Side-chain substitutions in a minibinder against a family 29 glycosyltransferase

The starting design is a 73-residue, three-helix minibinder that sits on a largely helical patch of a glycosyltransferase family 29 protein from Roseobacteraceae.

Target sequence: MTWLSQIIFSCRKALQGDQYLAHLSLSEDALHALLEGKTVAIVGNARSLETQNYGAEIDAHDIVIRLNNAPIIAADSHGRRTDWMAVAKHISKQTLQTRNPDLLLWMPAHRKRLDWRMVNYSKFYLNSPERNDELKAKLGASSSVGCKTIDLIRRTNAAKVTLYGFDFFASLSLSGNRTADQVPHNFSAEKEMVENLIARDTRFSLRT

Starting binder sequence: RRPTPAENRQIDREYLIEQLGFQGQRDEVLAILREADAAVAADAGLSEEERARRGVARILRIAAQIVELILQR

Predicted complex (target, then binder):
């Protein structure tokens, strides 16, 4: 009955919007309960991760969070597990089945291309648009999915949070054809925010 | 920038049309949805309970209309 369920979801979303979507989401309290006392790995997409042997370390965490469809290049470097996916865009059926997450986190304020397959695959969490507004005000620009995810986990009682694969686009500026005026200031602000977080919150560390 | 509720509804309706293959019936689908908007607005003076009951019935009627369009292809 997947086809009919998709039609009903699409109609309810198109008519009721966030009123409907919020009912499909875990509450903030339920999300916090899942993270209480847990060790968390948040794995970004920095190319430098490919040359490092963090895979076993990543997989040893209670919860491994991966961002969007960032590639899992090899078990030795990236680990094998995906427990949660934090996303800002549509994720294909194939990627959902391959990663098989227990929880999908929809991080942006827009609902573009959020479909029934994503919402119904596993547990679902709809991040607060108000938290995104607060983060945007702090950064002076729209935040990345990585930054949104770090901000969400920071506000929980997770016991330890380790960041892997975050270079804040340092490698992009070296390998891309972007000029100085094409590099968003938000990456510098995001780097500073994460560095300040690590300095002030002993639960957080970054592996480079 | 954060989309307004109206902007999100428009995006969702375009996605519904795309996903269900209604590009050639776009105006018909949008007319169905706009009529539902008017019905919701007409219910504004009702209790929250009555609006919720009518909302459920409305979703089912609209889903049936969408299924009818699919079956007519």
């Amino acid at each position: 009955m997947t086809w009919l369920s998709q039609i009903i979801f699409s109609c309810r979303k198109a008519l009721q919007g966030d009123q409907y979507l919020a009912h499909l989401s875990l509450s903030e309290d339920a999300l916090h309960a899942l993270l209480e006392g847990k060790t968390v790995a948040i794995v970004g997409n920095a190319r430098s991760l490919e040359t490092q042997n963090y895979g076993a370390e990543i997989d040893a965490h209670d919860i491994v969070i991966r961002l969007n469809n960032a590639p899992i290049i090899a078990a030795d470097s990236h680990g094998r597990r995906t427990d949660w996916m934090a996303v800002a865009k549509h994720i294909s059926k194939q990627t959902l089945q391959t990663r098989n997450p227990d929880l999908l986190l929809w991080m942006p304020a827009h609902r573009k291309r959020l479909d029934w397959r994503m919402v119904n695959y596993s547990k679902f969490y709809l991040n607060s648009p108000e938290r995104n507004d607060e983060l945007k005000a702090k950064l002076g620009a729209s935040s990345s999915v990585g930054c949104k995810t770090i901000d969400l986990i920071r506000r929980t009682n997770a016991a330890k949070v380790t960041l892997y694969g975050f270079d804040f686009f340092a490698s992009l500026s070296l390998s891309g054809n972007r000029t100085a005026d094409q590099v968003p200031h938000n990456f510098s602000a995001e780097k500073e925010m994460v560095e300040n977080l690590i300095a002030r919150d002993t639960r957080f560390s970054l592996r480079t | 920038r954060r989309p307004t509720p109206a902007e999100n509804r428009q995006i969702d309706r375009e996605y519904l049309i795309e996903q269900l293959g209604f590009q050639g019936q776009r105006d018909e689908v949008l007319a169905i949805l706009r009529e539902a908007d008017a019905a919701v607005a007409a219910d504004a003076g009702l209790s929250e309970e009555e609006r919720a009951r009518r909302g459920v019935a409305r979703i089912l009627r609209i889903a049936a209309q969408i299924v009818e369009l699919i079956l007519q292809r």

All structures and outcomes here come from comparing computed predictions, and none is measured.

The binder gathers around the target helix that carries Ile7, Cys11, Ala14 and Leu15. Its first helix contributes Asp12, Arg13, Leu16 and Leu20, its second Leu33, and its third Ile59, Ile62 and Ile66. To one side, binder Ile11 and Tyr15 lie against the target loop bearing Lys112 and Arg113, while binder Arg2 reaches an acidic patch at Glu130 and Asp133.

1. Binder Leu33 to Val shortens a second-helix side chain that rests against target Leu15. Put simply, the substitution is predicted to make the binder stick less tightly than the starting design. The variant has no reliable placement on the target, so its contacts are unknown. Valine may simply fall short of Leu15, and its branched beta carbon is less suited to a helix. Leu33 stays.

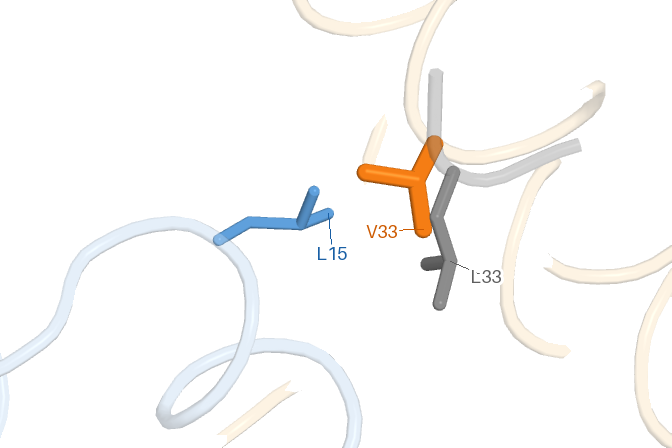
Binder Leu33 to Val beside target Leu15, with the old side chain in gray, the new one in orange and the target in blue. The close-ups each come from a single predicted structure, whose polar contacts are dashed; only those that persist from model to model count as bonds in the text.

2. This design combines binder Arg2 to His with Arg9 to Glu. Arg2 lies against target Ala109 and Pro129 and forms salt bridges with Glu130 and Asp133, while Arg9 only grazes Ala14 and Leu15. With both in place, the target is expected to be engaged worse than by the starting design, and the pair is dropped. The modelled complex is too uncertain to read. A shorter, mostly neutral histidine would probably give up the salt bridges, but the charge reversal at position 9 could matter as much.

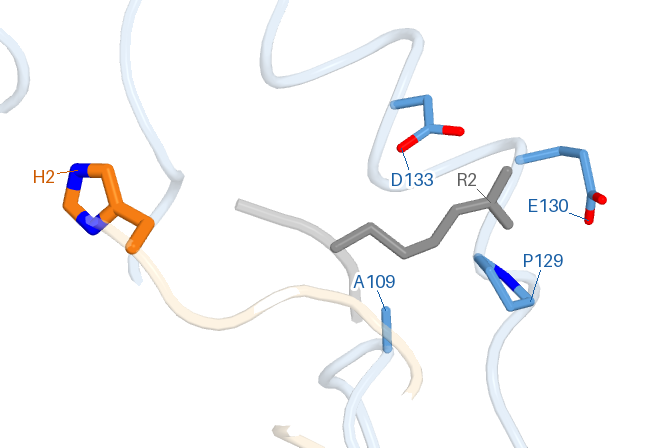
Binder Arg2 to His, laid onto the earlier design's pose, with target Ala109, Pro129, Glu130 and Asp133.

3. Binder Leu16 to Gly comes with Ile62 to Trp. From the first helix, Leu16 touches target Ser10 and Cys11, and from the third, Ile62 touches Cys11 and Leu15. Judged against the best design so far, the pair confers diminished predicted binding and is not kept. No dependable arrangement emerges. Glycine could loosen the first helix and tryptophan could crowd the surface around Cys11, but their effects cannot be separated.

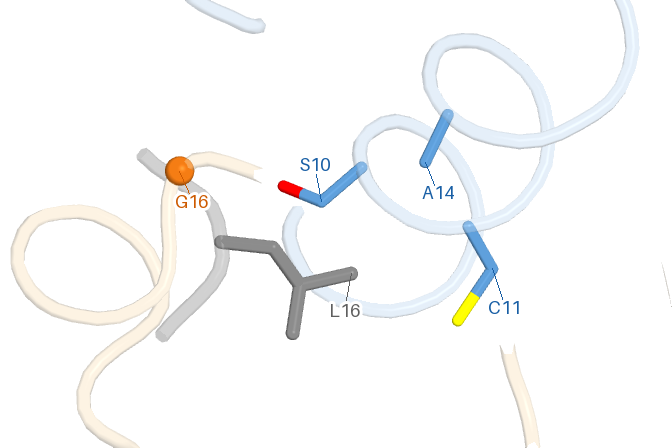
Binder Leu16 to Gly, superimposed on the earlier design's pose, with target Ser10, Cys11 and Ala14.

4. Binder Leu16 to Tyr and Ile66 to Phe put aromatic rings where leucine meets target Ser10 and Cys11 and isoleucine meets target Ile7. With these substitutions, the binder ends up binding worse in the prediction, so the starting design stands. Its position on the target becomes uncertain. Either ring may be too bulky for a site that held an aliphatic side chain.

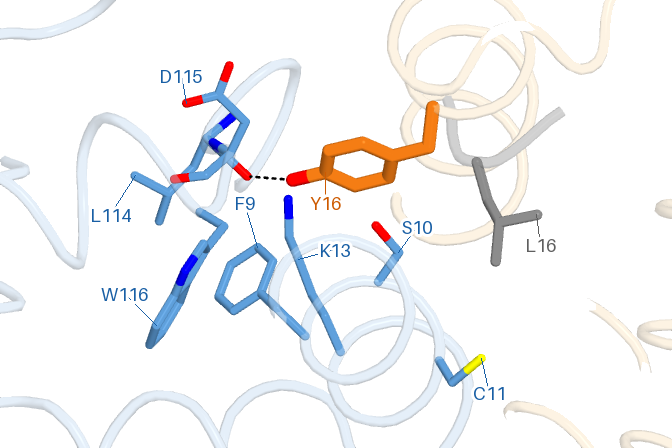
Binder Leu16 to Tyr, with target residues including Ser10, Cys11, Lys13 and Trp116.

5. Binder Arg13 to Leu replaces a first-helix residue that hydrogen-bonds to the backbone of target Ala14. The modelled binder sticks less tightly, and Arg13 is retained. There is no trustworthy complex to inspect. Backbone carbonyls near the end of a helix often need a hydrogen-bond donor, however, and a leucine side chain could not fill that role.

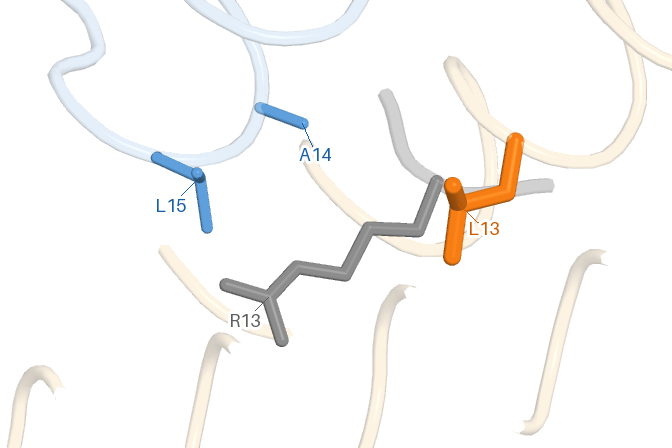
Binder Arg13 to Leu, with target Ala14 and Leu15.

6. Binder Leu33 to Tyr places a ring and a hydroxyl where leucine leans on target Leu15. With tyrosine in place, the target is predicted to be engaged far better than by the starting design, and this becomes the best design so far. Tyr33 covers target Ala14 and Leu15 and hydrogen-bonds to the backbone of Cys11. Binder Arg9 and Arg58 also close onto Leu15, while Ile66 shifts from target Ile7 to Cys11 and Leu20 leaves Ile7. Taken with the valine result, this suggests that position 33 needs reach to seat the binder against the target helix.

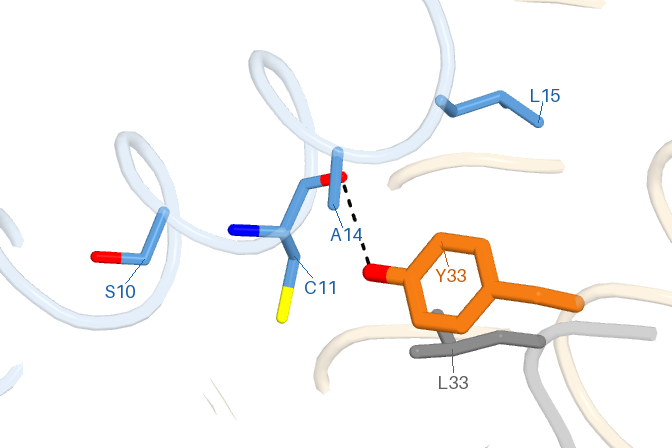
Binder Leu33 to Tyr, with target Ser10, Cys11, Ala14 and Leu15.

7. On the Tyr33 background, binder Leu16 to Trp enlarges the side chain lying over target Ser10 and Cys11. Judged against the best design so far, it confers greatly diminished computed binding and is set aside. Trp16 keeps only the Ser10 contact. Binder Tyr33 loses its hydrogen bond, Asp12 comes off target Ala14, and Pro3 comes off target His110. Such scattered losses suggest that the indole is too large and levers the binder out of position.

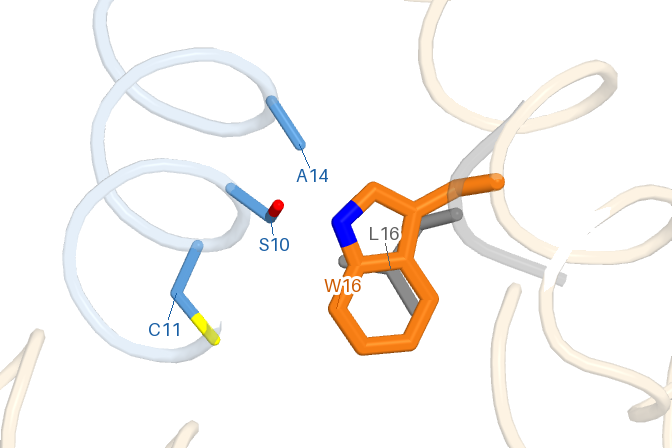
Binder Leu16 to Trp, with target Ser10, Cys11 and Ala14.

8. Binder Ile66 to Leu moves the branch point of a third-helix side chain that now rests on target Cys11. The binder ends up with about the same predicted binding as before, so Ile66 stays. Leu66 only brushes Cys11 and binder Ile62 leaves target Leu15, but binder Ile59 picks up Ile8 and Cys11. This hydrophobic face seems able to redistribute its packing after a modest change of shape.

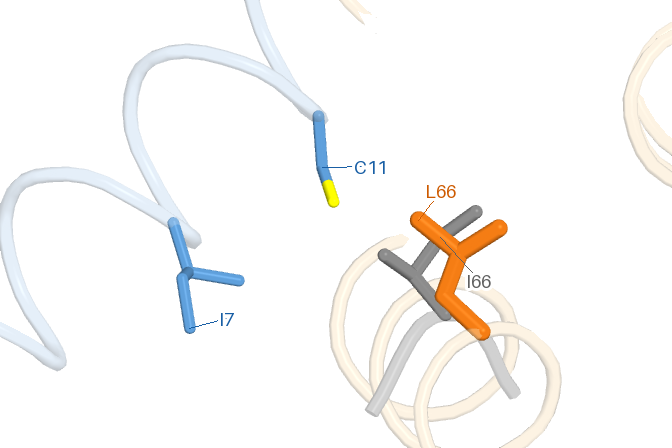
Binder Ile66 to Leu, with target Ile7 and Cys11.

9. Binder Arg2 to Lys changes the cationic group on a loop residue that contacts target Ala109 and Pro129 and pairs with Glu130 and Asp133. In short, lysine is expected to make the binder stick less tightly, and arginine is kept. Lys2 holds only the salt bridge to Asp133. Positive charge alone thus appears insufficient, probably because the broad guanidinium group can span both carboxylates and lie against the neighbouring surface.

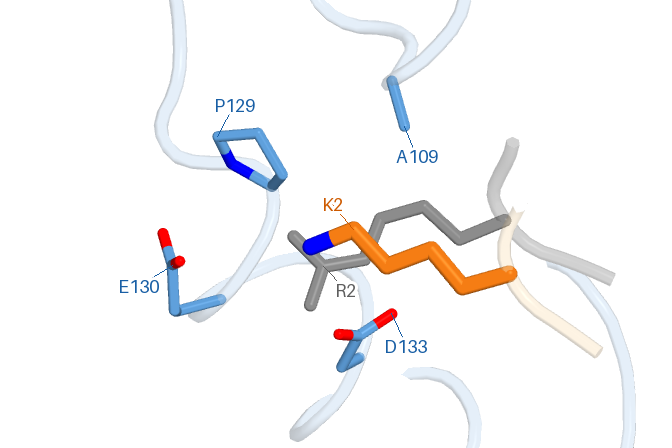
Binder Arg2 to Lys, with target Ala109, Pro129, Glu130 and Asp133.

10. Binder Arg9 to Val and Leu16 to Ser shorten first-helix residues, the former touching target Leu15 and the latter Ser10 and Cys11. With the pair in place, the modelled binder engages the target far worse than the best design so far does, and neither is carried forward. It cannot be placed with confidence. Lost cover over Leu15 could contribute, as could the lower helix propensity of both new residues, but neither substitution can be singled out.

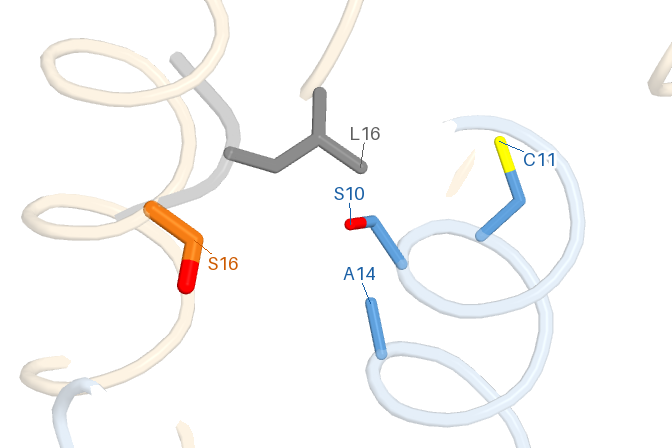
Binder Leu16 to Ser, laid onto the earlier design's pose, with target Ser10, Cys11 and Ala14.

11. Binder Arg9 to Leu, made alone, alters the same contact with target Leu15. Compared with the best design so far, it confers much weaker predicted binding, so Arg9 remains. The complex is again too uncertain for contacts to explain the result. Since leucine is both hydrophobic and comfortable in a helix, the likely missing ingredient is arginine's length or charge.

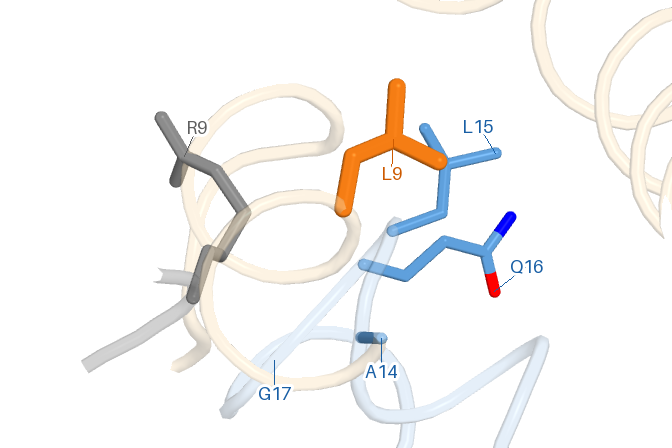
Binder Arg9 to Leu, superimposed on the earlier design's pose, with target Ala14, Leu15, Gln16 and Gly17.

12. This design pairs binder Phe22 to Leu with Ala63 to Ser. Phe22 sits in a loop without any persistent target contact, and Ala63, in the third helix, skims target Ile8 and Cys11. The binder ends up binding better in the prediction, and both substitutions are carried forward. Leu22 still makes no lasting contact, and Ser63 only grazes target Ile7, Ile8 and Cys11. Binder Leu20 and Val67 settle onto Ile7, while Arg13 and Ile62 lose packing against target Ala14 and Leu15, respectively. A small repositioning is possible, but the contacts neither explain the gain clearly nor assign it to one substitution.

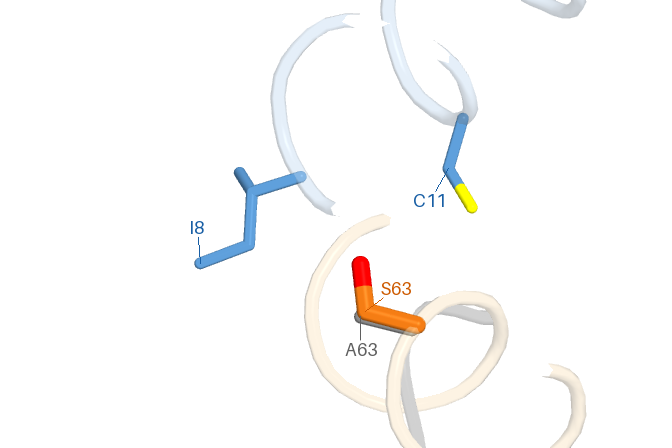
Binder Ala63 to Ser, with target Ile8 and Cys11.

13. Binder Asp12 to Tyr replaces a first-helix residue that touches target Lys13 and Ala14 and forms a salt bridge with that lysine. Put simply, tyrosine is predicted to make the binder stick more tightly, giving a new best design so far. Tyr12 still meets Lys13 and Ala14, extends to target Gly17, Asp18, Arg111 and Lys112, and hydrogen-bonds to Asp18. Binder Asn8 now bonds to Asp18 too, although Leu16 leaves target Cys11 and the binder's N-terminal loop sheds some packing. The ring probably fills the space between the target's helix and loop well enough to outweigh the lost ion pair.

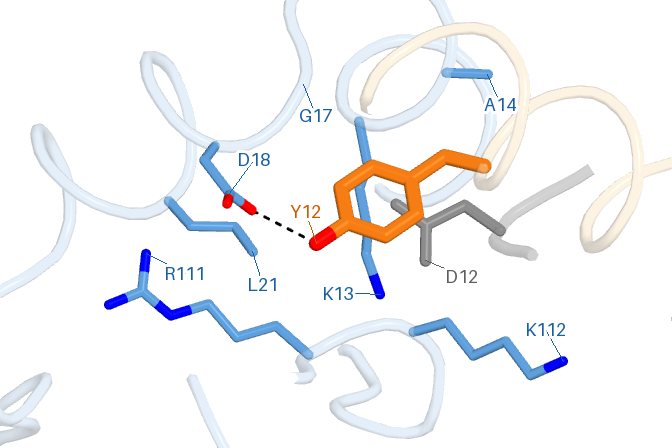
Binder Asp12 to Tyr, with target Lys13, Ala14, Gly17, Asp18, Leu21, Arg111 and Lys112.

14. Binder Ile11 to Gln puts a polar side chain where isoleucine lies along target Lys112. With glutamine in place, the target is expected to be engaged about as well as by the best design so far, which keeps Ile11. Gln11 maintains the Lys112 contact, and binder Val67 takes over from Leu20 at target Ile7. Glutamine's methylene groups presumably offer the lysine an adequate surface.

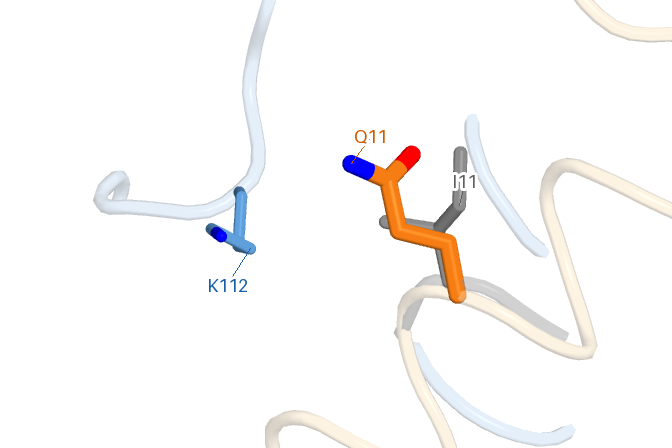
Binder Ile11 to Gln, with target Lys112.

15. Binder Leu16 to Ala trims a side chain that now rests only on target Ser10. Judged against the best design so far, it confers essentially no change in computed binding and is not adopted. Ala16 scarcely reaches Ser10, binder Val67 again replaces Leu20 at target Ile7, and Tyr33 loses its bond to the target backbone. Leucine's bulk therefore seems dispensable on this background, and the value of Tyr33 may lie more in its packing than in that hydrogen bond.

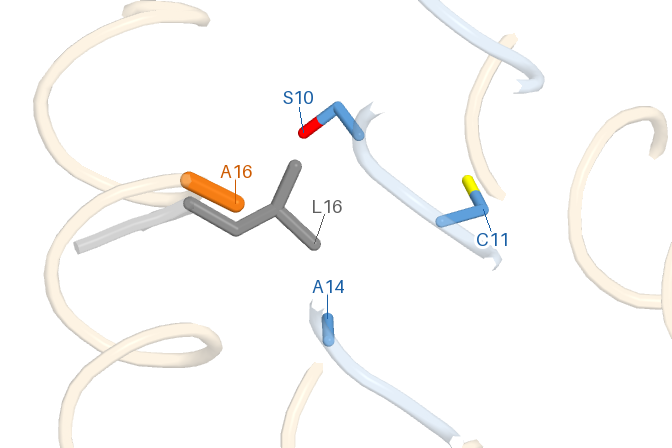
Binder Leu16 to Ala, with target Ser10, Cys11 and Ala14.

16. Binder Arg58 to Lys and Leu60 to Phe both fall in the third helix, where Arg58 leans on target Leu15 and Leu60 brushes Ile8. The binder ends up with about the same modelled affinity, and the pair is left behind. Lys58 touches Leu15 only lightly, and Phe60 has no consistent partner. Binder Asn8 loses part of its hold on target Asp18, while packing gains include binder Arg2 on target Asp133 and Leu16 on Cys11. Both positions look peripheral, though opposing effects could be cancelling.

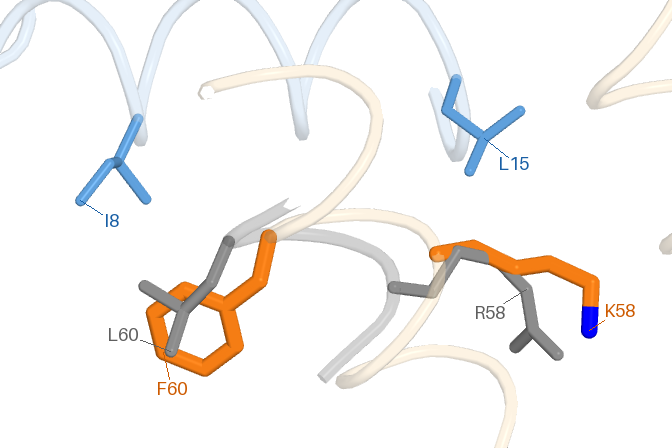
Binder Arg58 to Lys and Leu60 to Phe, with target Ile8 and Leu15.

17. Binder Asn8 to His replaces a first-helix amide that hydrogen-bonds to both the backbone and the side chain of target Asp18. The binder is predicted to stick about as tightly as before, so Asn8 stays. His8 merely grazes target Asp18 and Ala109, while binder Arg2 gains packing on Asp133 and Val67 replaces Leu20 at Ile7. The asparagine's hydrogen bonds apparently add little net stability, perhaps because water can satisfy the same groups.

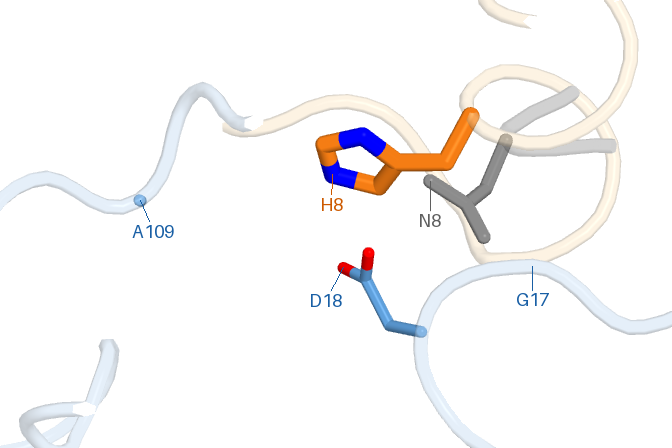
Binder Asn8 to His, with target Gly17, Asp18 and Ala109.

The best design overall is design 13, which carries Asp12 to Tyr, Phe22 to Leu, Leu33 to Tyr and Ala63 to Ser. It is predicted to bind far better than the starting design, and its interface is modelled with confidence.

Final binder sequence: RRPTPAENRQIYREYLIEQLGLQGQRDEVLAIYREADAAVAADAGLSEEERARRGVARILRISAQIVELILQR

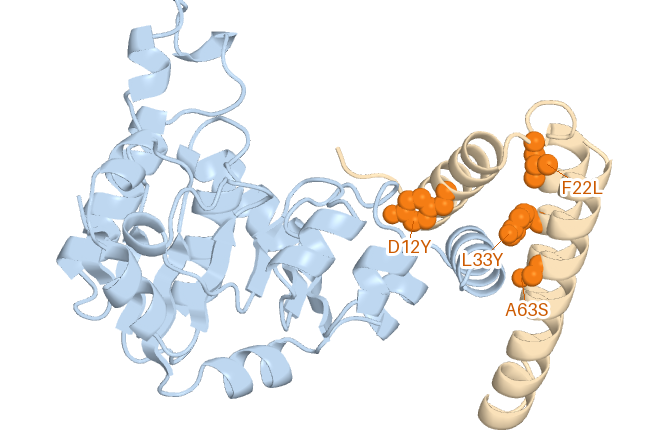
The final complex, with the target in pale blue, the binder in pale orange and the side chains that differ from the start as orange spheres.

For this target, the predictions favor a binder that encloses Cys11, Ala14 and Leu15 and extends toward the adjacent loop. Tyrosine suits binder position 33, over Ala14 and Leu15, and position 12, where it spans target Lys13, Asp18 and Lys112. Arginine is preferred at binder position 2 for target Glu130 and Asp133, at position 9 for Leu15 and Gln16, and at position 13 for the backbone of Ala14 and Leu15. Aliphatic side chains at binder positions 59, 62 and 66 complete the packing, and Leu22 and Ser63 are favored as a pair.

Binder positions 8, 11 and 66 tolerate the single substitutions tried, as do 58 and 60 changed together. Position 16 accepts leucine or, on the final background, alanine. The predictions argue against tryptophan at 16, valine at 33, leucine at 9 or 13, and even the conservative exchange of Arg2 for lysine.